# Nanobody changes at a helix and strand of a bacterial single-stranded DNA-binding protein

Target, a bacterial single-stranded DNA-binding protein: MRGVNKVILVGSLGANPQSKNFPNGGSYAQFSIATSERWQDQRSGEWRENTEWHRIVAYGRLGEIALQYLTKGAKVYIEGSLHTRKWTDEKRIERYVTEVKVIQMQRLDTQPIANPV

Starting nanobody: QVQLQESGGGLVQAGGSLRLSCAASGRTSSIISMGWFRQAPGKEREFVATIFRKGNLTYYTDSVKGRFTISRDNAKNTVYLQMNSLKPDDTAVYYCAASLKLYFNVDLEGAYGYWGQGTQVTVSS

Predicted structure:
């Protein structure tokens, strides 16, 4: 083993997953999850909160299931790895984005399966 | 809780077909996915196919793609496995499984909390 690249997250979706297309015609799911921490400031006694957003990509069957079953506010457990990709924006500037590639995922909250409408 | 009852197993010649059924009872409205696993003598139980309630998402192990089709009848709470072009290697006890939770790794036994008793499928050469 030449190192460890492992991410474990428990958080909530900020929006419904989006389907994205590979150039060769396949697709994957992209979404963001929020993780929050809360602490008490030792000097003031005030409670503080910080929220971090994590960009998630899910390929193959993981992506297909995510697109069908995950919605804004869903709470999920994720195991994955960090991957950084390069892309060129509208101004021809190279940008880098770090994403979590899902290896394993489970929905933690209960969501109604039946659709009443 | 959920109870599962398989049926439709039996003896068939190579190249033949069988259709397995799995009837679910109990808290069936809570079922997210149902699938099939099989266990040949002396081997570990292996994933065959699964179907999700929403979106009709279906997934198969590679060795059965193109030959097996999983389907469901929502009104009867029943899942079917149509097995065509059967081979002697398909001989096994076939188990129905159900999950009330959303697991994304569908080919793992741990994703399914409820299991049937199994039905024997024997494919003669």
């Amino acid at each position: 083993m030449r190192g460890v690249n492992k991410v474990i997250l428990v958080g909530s979706l900020g929006a419904n997953p989006q389907s994205k297309n590979f150039p060769n015609g396949g697709s994957y799911a992209q979404f963001s999850i929020a993780t929050s921490e809360r602490w008490q400031d030792q000097r003031s006694g005030e409670w503080r909160e910080n929220t971090e957003w994590h960009r998630i990509v899910a390929y193959g069957r993981l992506g297909e299931i995510a697109l069908q079953y995950l919605t804004k506010g869903a709470k999920v457990y994720i195991e994955g790895s960090l991957h950084t990709r390069k892309w060129t924006d509208e101004k021809r500037i190279e940008r880098y984005v770090t994403e979590v590639k899902v290896i394993q995922m489970q929905r933690l909250d209960t969501q109604p399966i039946a659709n009443p409408v | 809780q959920v109870q599962l009852q398989e049926s439709g197993g039996g003896l068939v010649q190579a190249g033949g077909s069988l259709r397995l059924s799995c009837a679910a009872s109990g808290r069936t409205s809570s079922i997210i996915s149902m699938g099939w696993f099989r266990q040949a003598p002396g081997k570990e139980r292996e994933f065959v196919a699964t179907i999700f309630r929403k979106g009709n998402l279906t997934y198969y192990t590679d060795s059965v793609k193109g030959r097996f089709t999983i389907s469901r009848d929502n009104a009867k709470n029943t899942v079917y496995l149509q097995m065509n072009s059967l081979k002697p290697d398909d001989t096994a006890v076939y188990y129905c499984a159900a999950s009330l939770k959303l697991y994304f790794n569908v080919d793992l036994e741990g994703a399914y909390g409820y299991w049937g008793q199994g039905t024997q499928v024997t494919v003669s050469s």

The site comprises a helical stretch of the target, from Arg61 to Tyr69, the adjoining Leu70, and a strand from Ile103 to Arg107. The nanobody's CDR1 and CDR2 loops face the helix, while CDR3 spans helix and strand. Numbering runs sequentially along each chain and follows no antibody scheme. All structures and binding effects here are computational predictions, with no experimental measurements behind them.

## CDR1 and the flanks of CDR3

In the presence of I32S+L108R, predicted binding appears enhanced. In CDR1, Ile32 rests against the target's Tyr69, which the smaller serine only grazes. In CDR3, Leu108 has no lasting contact, whereas arginine hydrogen-bonds to the target's Gln104, as the binder's Tyr103 now does too. The new bonds may outweigh the lost packing, though neither change is tested alone. This candidate becomes the current lead.

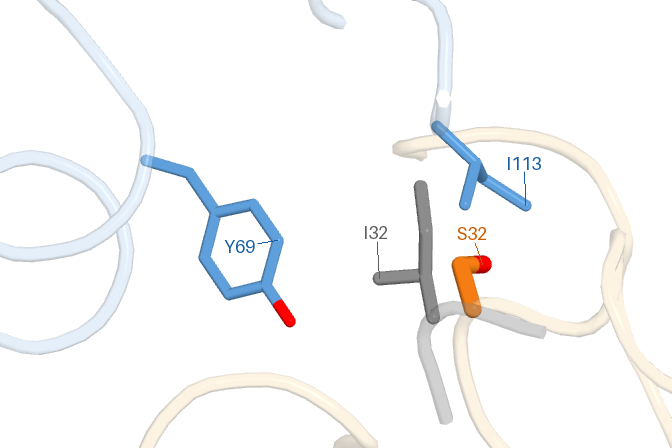
I32S near the target's Tyr69 and Ile113, with the old side chain gray, the new one orange and target residues blue. Only one of the repeated predictions is pictured each time, with dashes for its possible hydrogen bonds; the discussion ignores those that don't recur across predictions.

Flag on K101R+E109P: predicted affinity loss. In CDR3, residue 101 only brushes the target's Gln106 as either lysine or arginine, and residue 109 stays clear of the target. The binder's Tyr59 loses its packing against the helix's Glu64. Proline might constrain the loop awkwardly, but the contacts explain little. Neither change is kept.

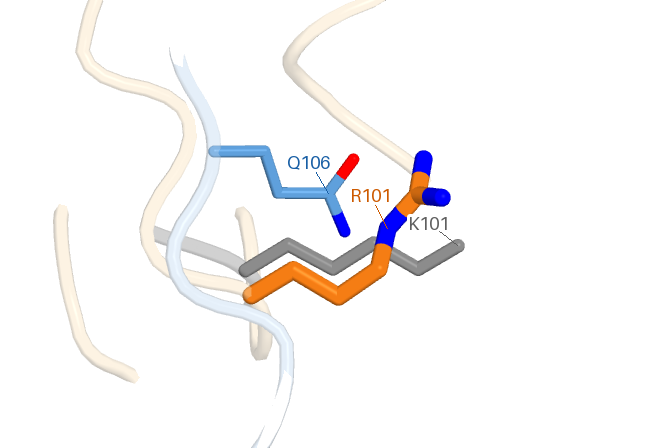
K101R beside the target's Gln106.

## Between helix and strand

With F104L in place, predicted binding is weaker than for the current lead. Phe104 of CDR3 lies among the target's Ile65, Ala66, Tyr69, Leu70, Met105 and Arg107. Leucine keeps the backbone hydrogen bond to Met105 but misses Ala66 and Arg107, and the binder's Lys54 lets go of the helix. Despite new contacts elsewhere in CDR3, this largely hydrophobic pocket seems better filled by the ring, so Phe104 stays.

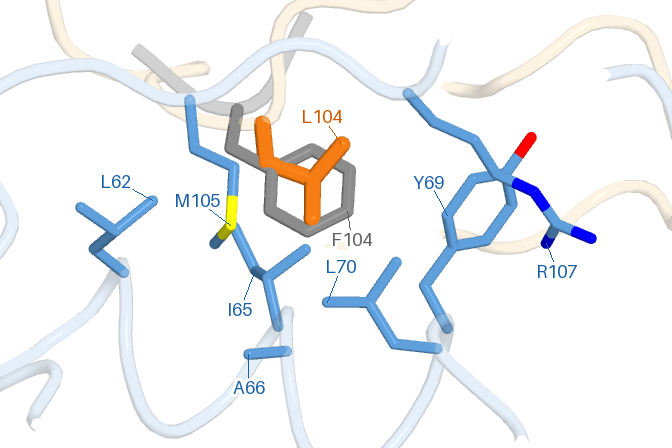
F104L among the target's Ile65, Ala66, Tyr69, Leu70, Met105 and Arg107.

## Across the helix and along the strand

Engineered into the current lead, Y59K greatly loosens predicted binding. Tyr59 of CDR2 lies against the target's Arg61, Glu64 and Ile65 and hydrogen-bonds to Glu64. With lysine, no reliable bound arrangement emerges. Although it could in principle pair with Glu64, lysine lacks the flat ring and would bring positive charge near Arg61, either of which may matter. Tyr59 stays.

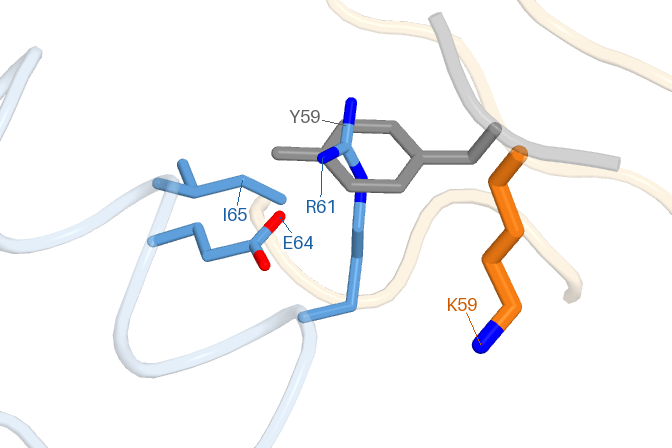
Y59K by the target's Arg61, Glu64 and Ile65.

The binder is changed by F52L+Y103F, and what follows is a predicted enhancement. In CDR2, Leu52 covers the target's Ile65 and Tyr69, as phenylalanine did. In CDR3, Phe103 still lies against the strand's Gln104 and Gln106, giving up tyrosine's hydrogen bond, which thus seems dispensable. The binder's Lys54 gains packing on the target's Gln68, though its Lys65 nears the like-charged Arg61. Both changes enter the current lead.

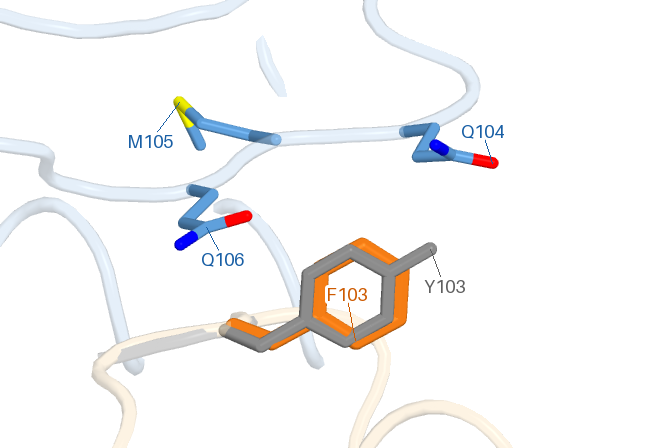
Y103F against the target's Gln104, Met105 and Gln106.

F104L+N105D is evaluated for predicted binding, and the call is strongly unfavorable. Leu104 again misses the target's Arg107. The binder's Asn105 hydrogen-bonds to the target backbone at Ile103 and Met105, but aspartate keeps only the Met105 bond, plausibly because its side chain cannot donate a hydrogen. The binder's Leu52 and Leu57 also come away from the helix's Ile65. The loss cannot be divided between the changes, and both are dropped.

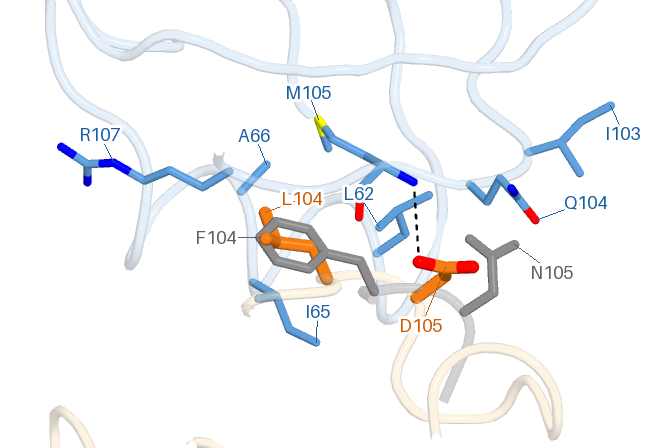
F104L+N105D near the target's Ile65, Ala66, Ile103, Gln104, Met105 and Arg107.

## The ends of the helix

In the presence of R53T+D107F, predicted binding appears greatly diminished. Arg53 of CDR2 only skims the target's Tyr69, while Asp107 of CDR3 forms a salt bridge with the target's Arg61. The candidate yields no dependable model of the complex. Replacing that acid with an uncharged ring is the more obvious suspect, but threonine may contribute. Both are set aside.

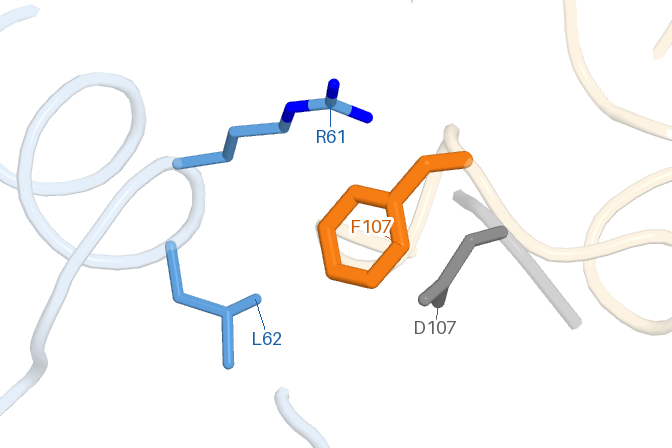
D107F next to the target's Arg61 and Leu62.

Flag on K54R+L57Q: large predicted affinity loss. In CDR2, Lys54 packs and hydrogen-bonds at the target's Gln68 and Tyr69, and Leu57 covers Ile65 and Gln68. The altered binder finds no convincing placement. Arginine's bulkier tip may fit poorly, or polar glutamine may be a poor partner for Ile65. The current lead stands.

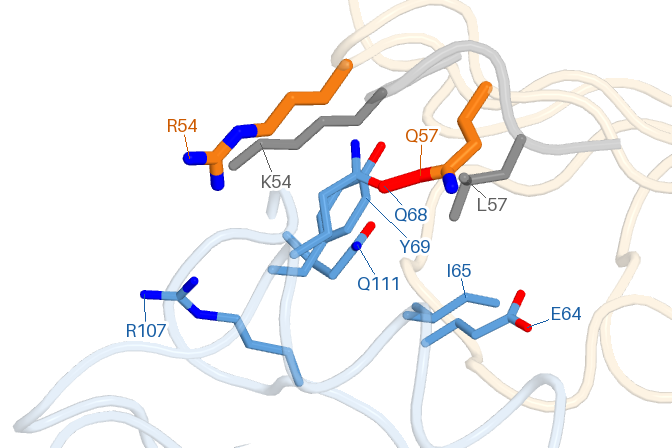
K54R+L57Q near the target's Ile65, Gln68, Tyr69 and Arg107.

## CDR3 and CDR2 over strand and helix

With F103V in place, predicted binding is weaker than for the current lead. Valine loses the ring's contacts with the target's Gln104 and Gln106 and merely grazes Ile65. The binder's Leu102 shifts toward Ile65, giving up its packing and backbone hydrogen bond with the strand's Arg107. A broad ring probably helps hold CDR3 along the strand, and Phe103 is retained.

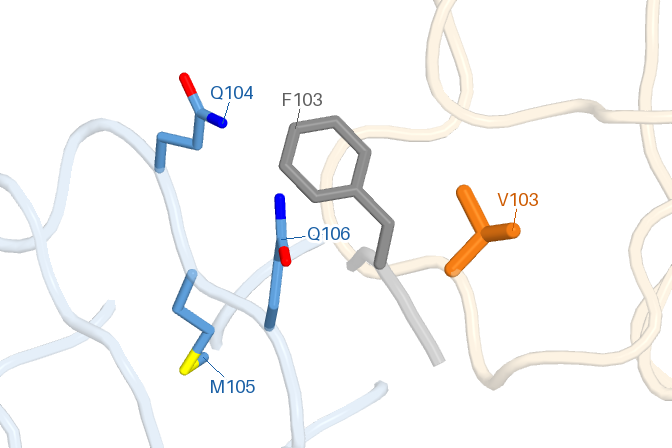
F103V beside the target's Gln104, Met105 and Gln106.

Engineered into the current lead, Y59T+L102I sharply loosens predicted binding. The binder's Thr59 still touches the target's Arg61 but loses Glu64 and Ile65. Its Ile102 preserves leucine's contacts with Tyr69 and Arg107 and adds Pro112. The contacts point to the shortened residue 59, although the pairing leaves that unproven. Neither change carries forward.

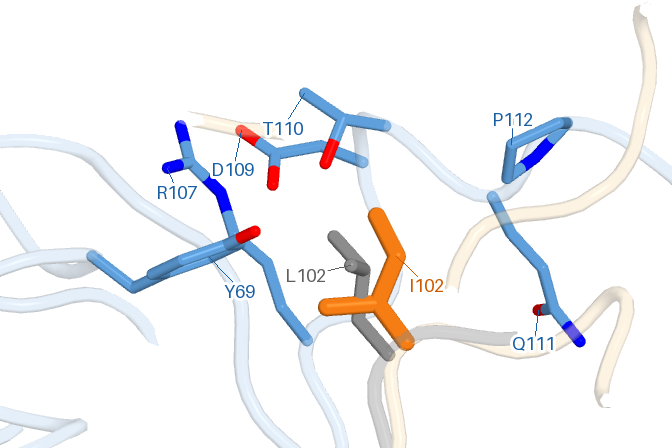
L102I near the target's Tyr69, Arg107 and Pro112.

The binder is changed by R108F, and the predicted result is severe impairment. Arg108's hydrogen bond to the target's Gln104 disappears, and the binder's Val106 leaves the helix's Ile65. Like the original leucine, phenylalanine finds no steady partner, suggesting that this position needs a long hydrogen-bond donor. Arg108 remains.

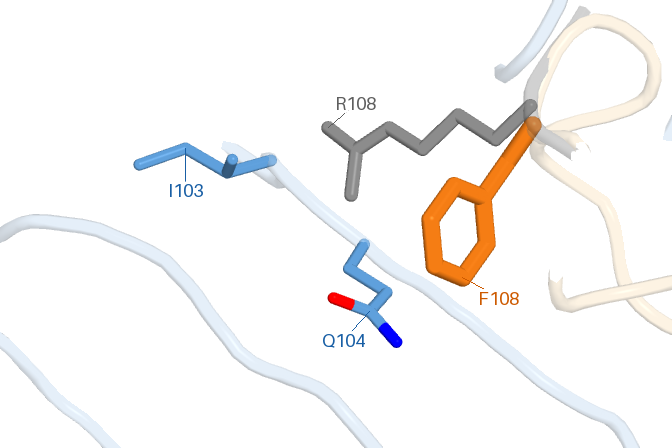
R108F by the target's Ile103 and Gln104.

G55E+F104L is evaluated, and the predicted effect on binding is strongly unfavorable. Gly55 of CDR2 lightly touches the target's Gln68, while glutamate makes no lasting contact. Leu104 misses the target's Ala66 and Arg107. The binder shifts position, its Leu52 leaving Ile65 and its Lys54 leaving Gln68. Losing a flexible glycine may compound the underfilled pocket. Both changes are discarded.

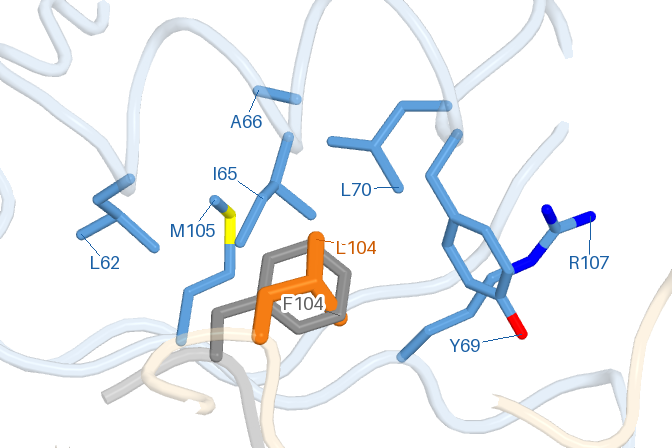
F104L amid the target's Leu62, Ile65, Ala66, Tyr69, Leu70 and Met105.

## Around the target's Ile65 and Tyr69

In the presence of L52F, predicted binding appears diminished. The restored phenylalanine touches the same target residues, Ile65 and Tyr69, but the binder's Lys54 loses packing on Gln68 and its Val106 loses Ile65. This reversal isolates a benefit of leucine, perhaps because a smaller side chain lets its neighbors settle closer. Leu52 stays.

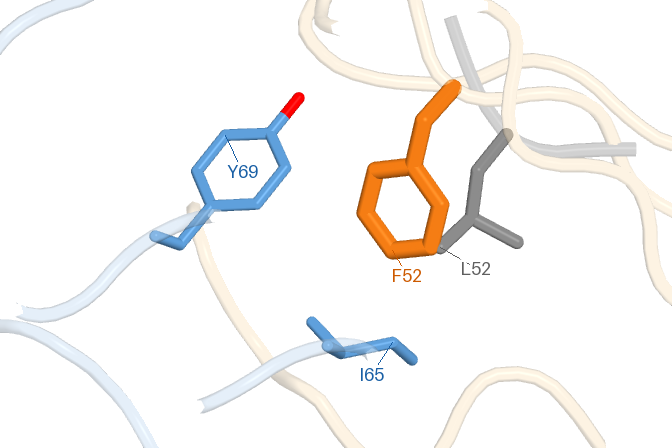
L52F against the target's Ile65 and Tyr69.

Flag on S32F: predicted affinity gain. Where Ser32 of CDR1 barely reaches the target's Tyr69, phenylalanine packs against it. The binder's Arg53 regains a backbone hydrogen bond with Tyr69, and its Lys65 moves away from the target's Arg61. Contact between aromatic rings plausibly steadies this end of the helix. The candidate becomes the current lead.

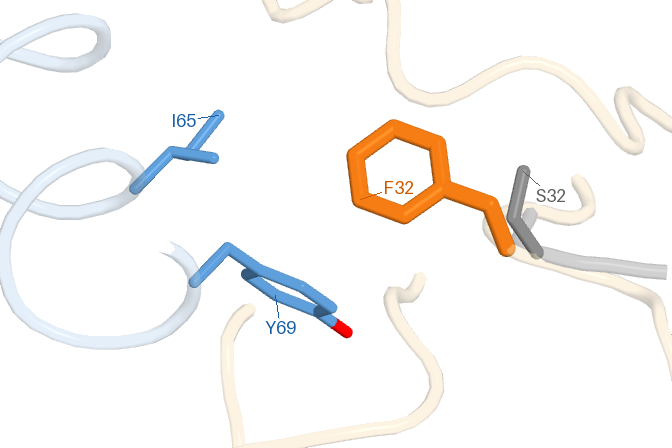
S32F beside the target's Ile65 and Tyr69.

With L52A+Y59R in place, predicted binding is far weaker than for the current lead, and no trustworthy complex emerges. Alanine is probably too short to replace Leu52 over the target's Ile65 and Tyr69. Arginine, like lysine earlier, swaps Tyr59's ring for a positive charge near the target's Arg61. Either could be responsible, and neither is kept.

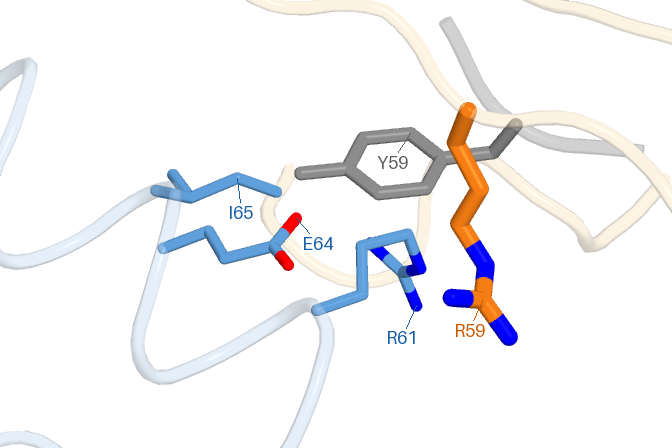
Y59R near the target's Arg61, Glu64 and Ile65.

## What this target wants

The best design carries I32F+F52L+Y103F+L108R and is predicted to bind far better than the starting nanobody.

Final sequence: QVQLQESGGGLVQAGGSLRLSCAASGRTSSIFSMGWFRQAPGKEREFVATILRKGNLTYYTDSVKGRFTISRDNAKNTVYLQMNSLKPDDTAVYYCAASLKLFFNVDREGAYGYWGQGTQVTVSS

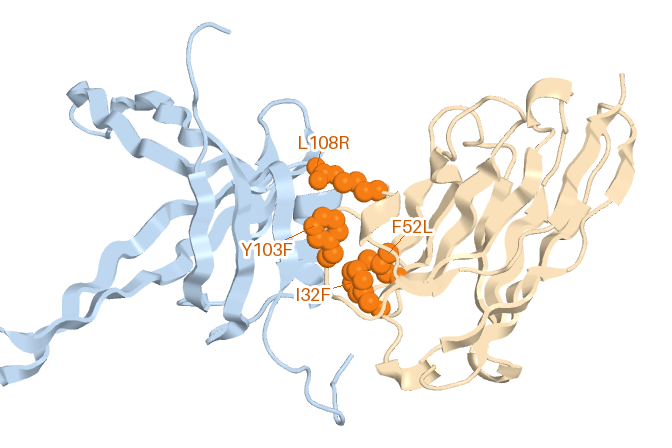
The final complex, with the target pale blue, the binder pale orange and side chains that differ from the start shown as orange spheres.

On the helix, the predictions favor hydrophobic cover for the target's Ile65 and Tyr69: an aromatic at binder position 32, a medium aliphatic at 52, and Phe104 filling the pocket beside Met105. The binder's Tyr59 supplies both a ring and a hydrogen bond to Glu64. Its Lys54, Leu57 and Asp107, the partner of Arg61, look worth keeping, though each is changed only in combination.

Along the strand, the predictions favor backbone pairing through binder residues 102 and 104, a ring at 103, and hydrogen-bond donors at 108 and, less certainly, 105. They disfavor smaller side chains at 103 or 104, phenylalanine at 52 or 108, and replacing Tyr59 with a short or positively charged residue.